User: The target is a pyruvate/ketoisovalerate oxidoreductase catalytic domain-containing protein from unclassified Elusimicrobiota.

Target sequence: MSVFNIYLCGVGGQGIGLLAAALAQAAERSGLKVIACDTHGLAQRGGVVSSHIRLGDGALTPLVPEGGADLVLALERLEALRGAAQYLKAGGKVFYYDTAYQPVSVRSGKAKYPSAEEVKKAVEELGGTAAAVNAGELRDPRMQNSALLGRLAAEGAVPGLAAGALEEVLKEIAPGASLEENLAIFRAAAKP

Starting minibinder: SVEDYARDNYGYRVLEKEEVEENGQTVWLLTVADVDDEKGEFPELVAIAVKNGKFTILARIHYY

Structure prediction before any mutation:
Amino acid sequence: MSVFNIYLCGVGGQGIGLLAAALAQAAERSGLKVIACDTHGLAQRGGVVSSHIRLGDGALTPLVPEGGADLVLALERLEALRGAAQYLKAGGKVFYYDTAYQPVSVRSGKAKYPSAEEVKKAVEELGGTAAAVNAGELRDPRMQNSALLGRLAAEGAVPGLAAGALEEVLKEIAPGASLEENLAIFRAAAKP
Amino acid sequence: SVEDYARDNYGYRVLEKEEVEENGQTVWLLTVADVDDEKGEFPELVAIAVKNGKFTILARIHYY
């Protein structure tokens, strides 16, 4: 069986952790073999945190090969470009959270910041496609995860997931105080 | 060595190791403990990739 490879990246590990957990749990309950790993607390240089998820019976190790990601998910535009350059396989897809009003400029502070069009072109040169996701003003930036999960559900971006699995897992792992808001964000992003 | 890399960069002592070849890439699967955990009471599972003969990323493994 083929292995489906997902690379996830961002700044501030708490956001990536929820996204990775939701995907892994949705895949497990859909009957897929899941092996994963992450760099939470291990690689604090530059603030970049990553997770690797590999789905399918053929996966022997948890690390996505460079240039082998079927899916790159990023919580930030510049990290989408960097993750795609390192991990994206030809034919793969990039989804990233993007906003005109979020602290993107704060996170990258010093480097020339790419436009969304530059990211799209760079991903196309790698043989992939890129989609930006934006849910407007968010009370808590960690709710970006719910927007990304909704877009993944709408696109059927992760093969083999049971219908509704991402939403059901989000109901279980989102903080109770913010559950209704996260579900609303998910559902809005899940509309075609 | 993979033991030296884990100790020098992460403060881990290697308890068990397995070298795996997958898609032309060497990955070390390790059981480690913090060097301060002399009895190995809190082991963790980690993976280390080898690229061009060099150890690269170390990540904590999660099985589901």

Advisor: All structures and binding effects here are computed by a model, and none is measured.

User: What happens with E22L and I48M in the binder?

Advisor: The pair is predicted to be very harmful. Binder E22 forms a salt bridge with target R54 and hydrogen bonds with target L60 and T61, which leucine's side chain cannot do. That is the likelier cause, since I48 only grazes target L63, but the variant cannot be placed reliably.

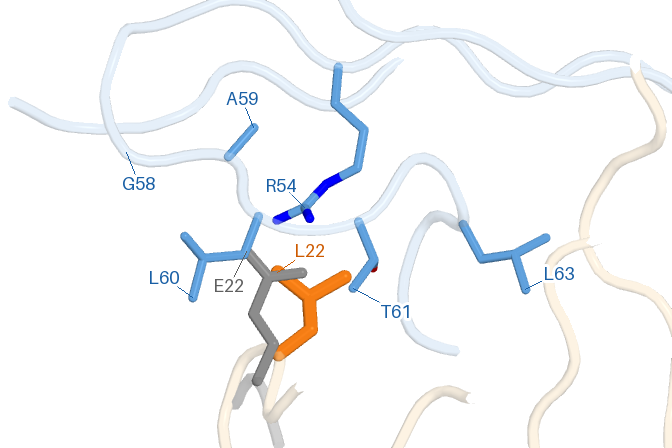
E22L is overlaid on the earlier pose near target R54, L60 and T61, with the old side chain gray, the new one orange and target residues blue. The close-ups each come from a single predicted structure, whose polar contacts are dashed; a bond that most other predictions lack is treated as absent in the text.

User: And E22M with N23S?

Advisor: This variant is far inferior to the start by the score. Its placement is also uncertain. Binder N23 only brushes target R54 and P65, so the shared loss of E22's carboxylate is the main suspect.

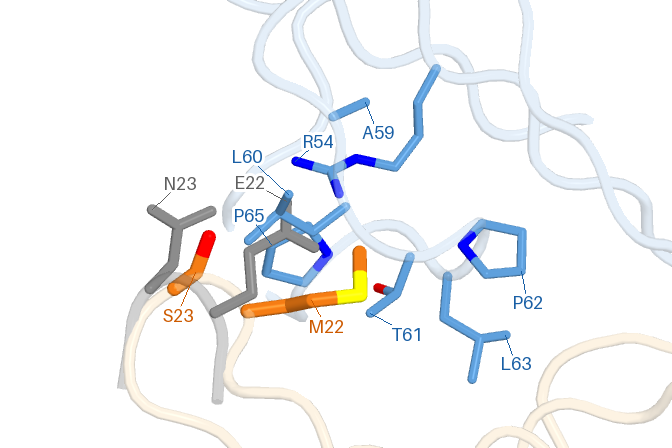
E22M and N23S are overlaid on the earlier pose near target R54, T61 and P65.

User: What about Q25R with I48V?

Advisor: Together they are predicted to be helpful, and this variant becomes the current lead. On the binder's second strand, Q25 hardly reaches the target, whereas R25 hydrogen-bonds to target T61 and the L63 backbone and rests against P65. These gains may outweigh the like charge of nearby target R54. V48 stays as peripheral as I48.

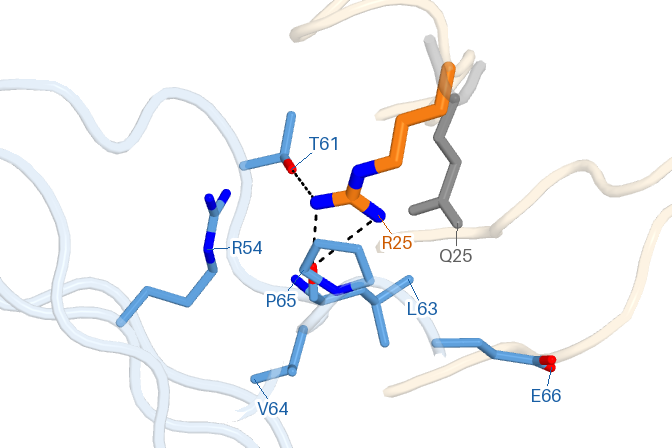
Q25R is shown with target R54, T61, L63 and P65.

User: How does Y64E fare?

Advisor: It is computed to be strongly unfavorable. The binder's terminal tyrosine lies against target A24, Q25, E28 and V34. Glutamate gives no dependable pose, perhaps because it removes the ring and brings negative charge near E28.

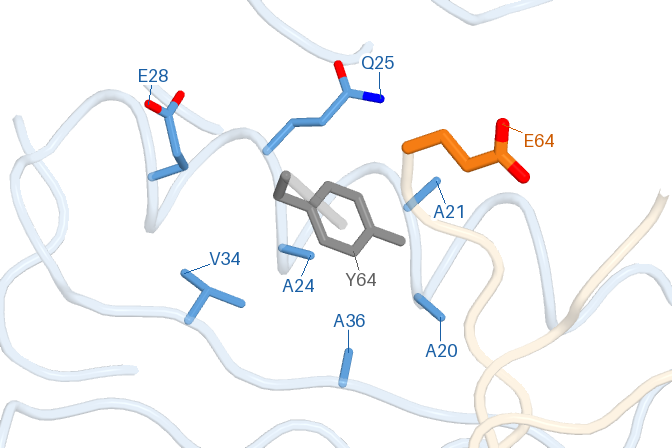
Y64E is overlaid on the earlier pose near target A24, E28 and V34.

User: And H62Q?

Advisor: This swap is superior by the score and joins the current lead. In the binder's terminal loop, glutamine keeps histidine's hydrogen bonds to target D38 and the A36 backbone, while its packing shifts from A36 and C37 to C37 and D38. Binder Y64 also trades target Q25 and E28 for A20 and A21, possibly a better nonpolar seat for its ring.

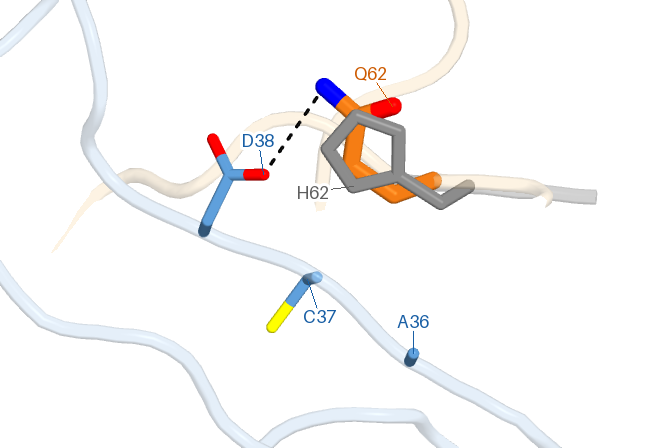
H62Q appears beside target A36, C37 and D38.

User: What do R25Q and R60H do?

Advisor: They are predicted to be harmful. Binder Q25 still meets target P65 but lacks arginine's hydrogen bonds. On the binder's fourth strand, H60 keeps backbone pairing with target D38 and touches H40, but loses R60's hydrogen bond to the H40 backbone and its packing with L42. Either swap could be responsible.

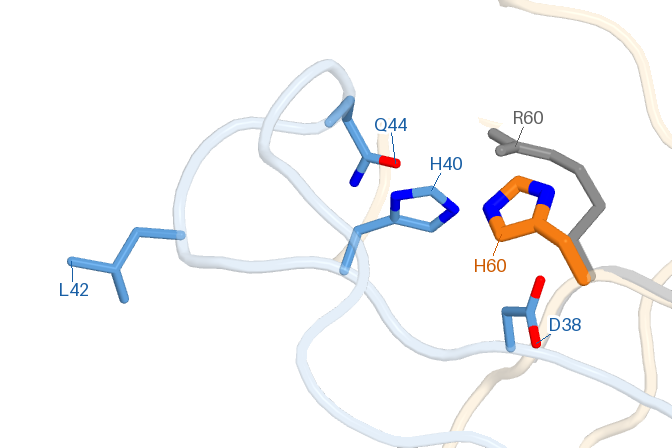
R60H is shown with target D38, H40 and L42.

User: How about A49S with K51P?

Advisor: The variant is inferior by the score. Binder position 49 skims target L63 either way, while P51 gives up lysine's salt bridge to target E66. Proline may also strain the third strand, since it lacks a backbone hydrogen-bond donor.

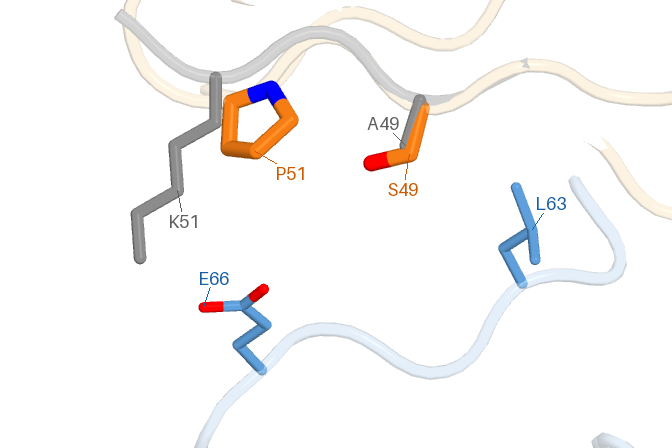
K51P and A49S appear with target L63 and E66.

User: What does I61A do?

Advisor: It is computed to be highly unfavorable. Alanine still touches target P62 from the fourth strand, but offers much less nonpolar surface. Binder R25 and Q62 also lose their hydrogen bonds to target T61 and D38, respectively, suggesting that isoleucine's bulk helps seat the wider interface.

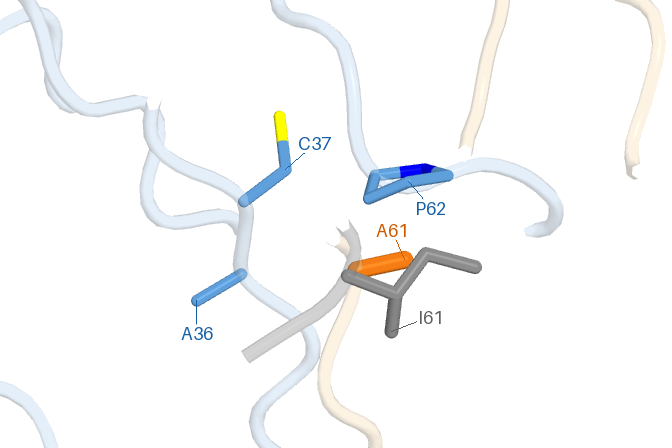
I61A is shown near target A36, C37 and P62.

User: And V20T with I57A?

Advisor: By the score, this pair is far inferior. Binder V20 sits against target T61, and I57 against target T39 and L63. Their replacements make only glancing contacts, and binder R60 slips off target L42. Reduced hydrophobic packing is a plausible cause, though neither swap is tested alone.

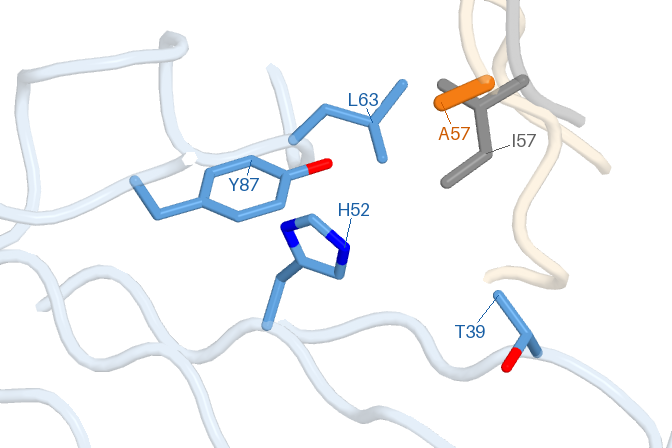
I57A appears among target T39, H52, L63 and Y87.

User: What about Y12R?

Advisor: The swap is predicted to be very harmful. Y12, on the binder's first strand, covers target L42, while arginine finds no lasting partner. Binder R60 loses L42 too, and Q62 and Y64 each shed some packing. The ring probably helps organize a cluster around that leucine.

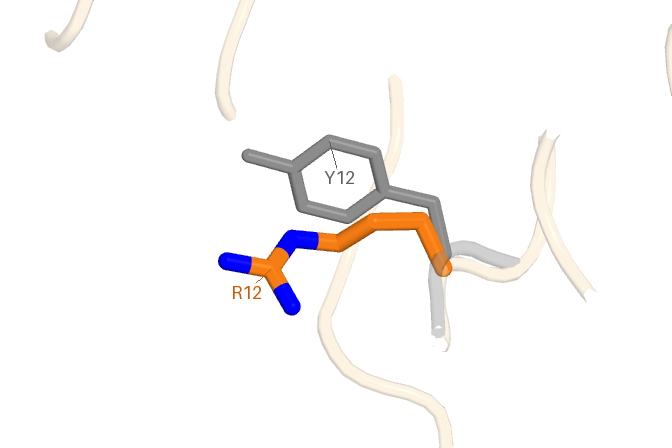
Y12R is shown with the old binder overlaid on the new pose and no target residue close enough to draw.

User: How does Y64F compare?

Advisor: It is computed to be unfavorable. Phenylalanine retains target A24 and A36 but loses A20 and A21. Taken with Y64E, this suggests that the whole tyrosine, hydroxyl included, fits best against the target helix, although no modelled hydrogen bond explains the preference.

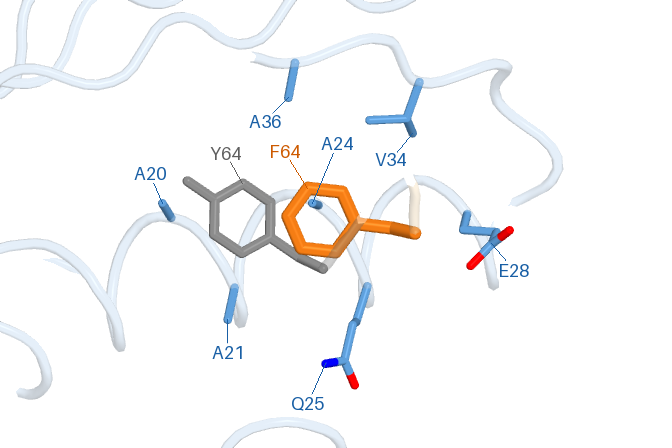
Y64F appears with target A20, A21, A24 and A36.

User: And Y10Q with V48R?

Advisor: This combination is far inferior by the score. In the current lead, Y10 reaches from the binder's helix to target L42, and V48 grazes target L63. The variant has no trustworthy pose, so either the lost ring or the bulky new charge on the third strand could be at fault.

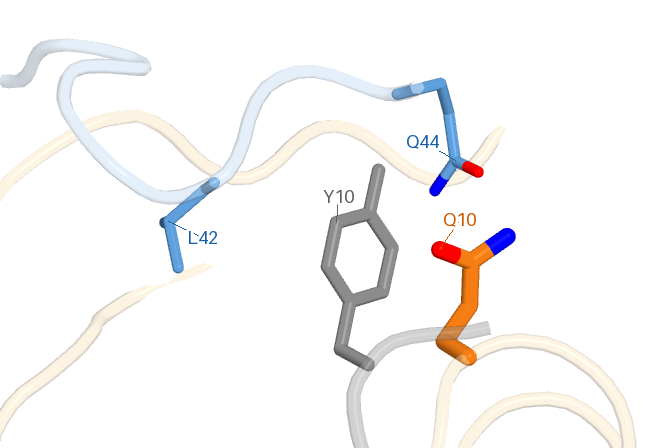
Y10Q is overlaid on the earlier pose near target L42 and Q44.

User: What happens with N23S and T56L?

Advisor: They are computed to be favorable, and both enter the current lead. In a binder loop, S23 settles against target P65, where N23 only brushed target R54. L56 lightly touches target E66, whereas T56 had no regular contact. Neither swap can take sole credit, but N23S evidently can be tolerated, pointing again to E22M in the earlier pairing. Binder K51 loses its salt bridge to target E66, so that bridge seems dispensable.

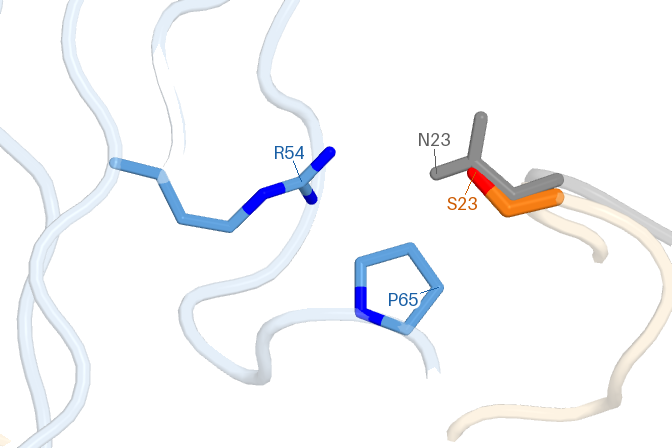
N23S is shown with target R54 and P65.

User: How about R25Y with R60S?

Advisor: The pair is predicted to be severely harmful. Binder Y25 keeps target P65 and bonds to the E66 backbone, but forfeits the hydrogen bonds to T61 and L63. Binder S60 retains only backbone pairing with target D38. As in the R60H variant, binder Y12 leaves target L42, hinting that R60 and Y12 support each other.

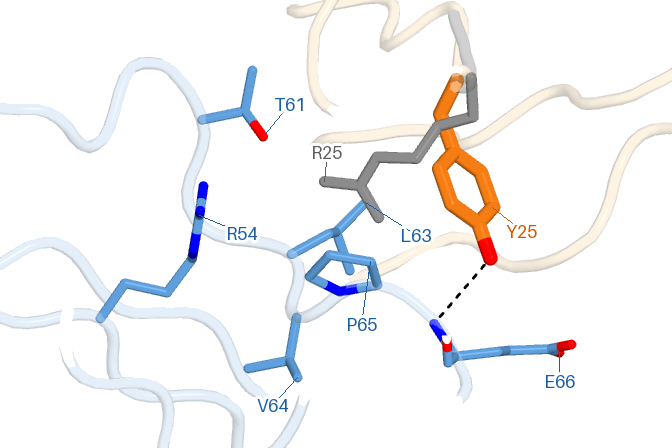
R25Y appears near target T61, L63, P65 and E66.

User: And R25A?

Advisor: It is computed to be strongly unfavorable. Alanine loses arginine's hold on target T61, L63 and P65. Farther away, binder Y10 leaves target L42 and binder R60 loses its bond to target H40, and the return of K51's salt bridge does not compensate. This single swap suggests that arginine's reach and hydrogen-bond donors matter in their own right.

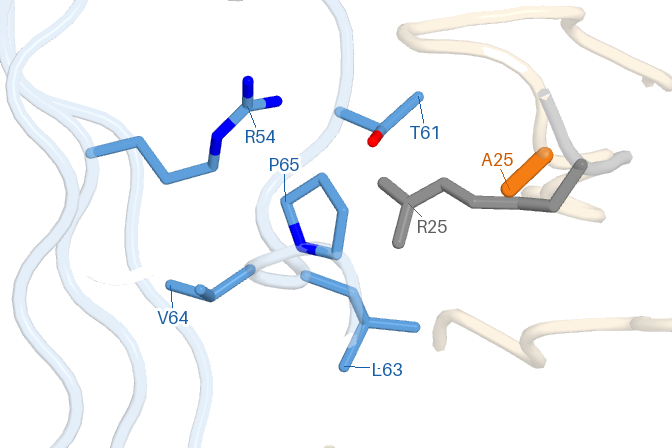
R25A is shown with target R54, T61, L63 and P65.

User: What do Y12Q and Q62L do?

Advisor: By the score, they are far inferior to the current lead. Binder Q12 abandons target L42, and binder R60 loses both target L42 and H40. Binder L62 preserves glutamine's packing and backbone pairing but cannot supply its hydrogen bond to target D38. New contacts from binder Y63 do not rescue the variant. The loss at position 12 echoes Y12R, though both swaps may contribute.

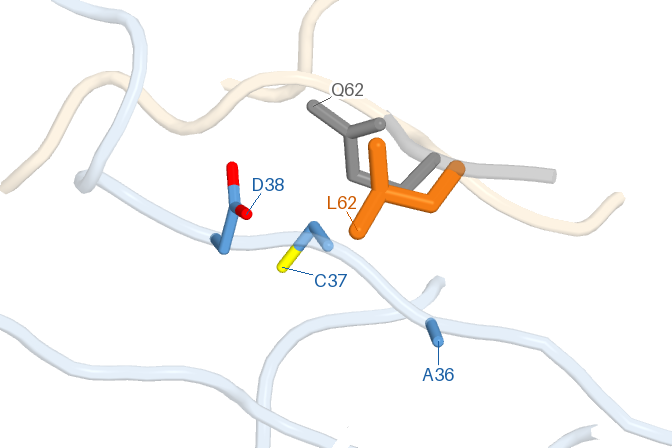
Q62L appears beside target A36, C37 and D38.

User: Which design comes out best overall?

Advisor: The current lead, carrying N23S, Q25R, I48V, T56L and H62Q, is far superior to the start by the score, with a confidently predicted interface.

Final sequence: SVEDYARDNYGYRVLEKEEVEESGRTVWLLTVADVDDEKGEFPELVAVAVKNGKFLILARIQYY

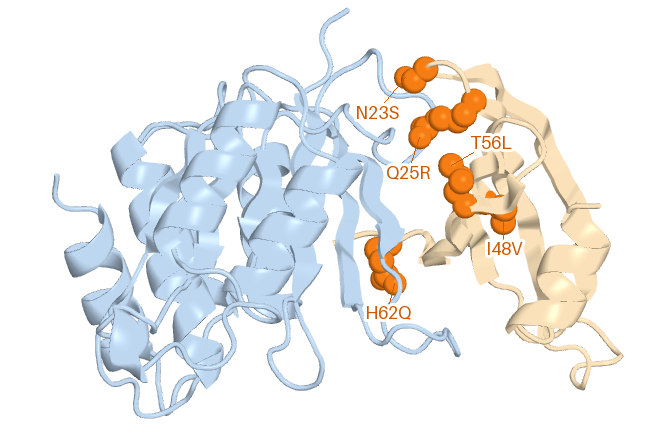
The final complex shows the target in pale blue and the binder in pale orange, with side chains changed from the start as orange spheres.

User: What does this target want from a binder?

Advisor: The predictions favor polar anchors on the target's L60 to P65 loop: a carboxylate at binder position 22, which also pairs with target R54, and an arginine at 25. They favor binder Y12 and R60, probably with Y10, gathered around target L42. Bulky nonpolar I61 suits target P62, and V20 and I57 probably add useful packing. Binder positions 60 and 62 pair backbones with the target's A36 to D38 strand, with glutamine preferred at 62, while tyrosine at 64 covers the target helix's alanines.

The predictions disfavor shortening R25 or I61 and replacing Y12 or Y64 with charged residues. Paired swaps also argue, less directly, against nonpolar side chains at 22 or 62, smaller ones at 60, and proline at 51.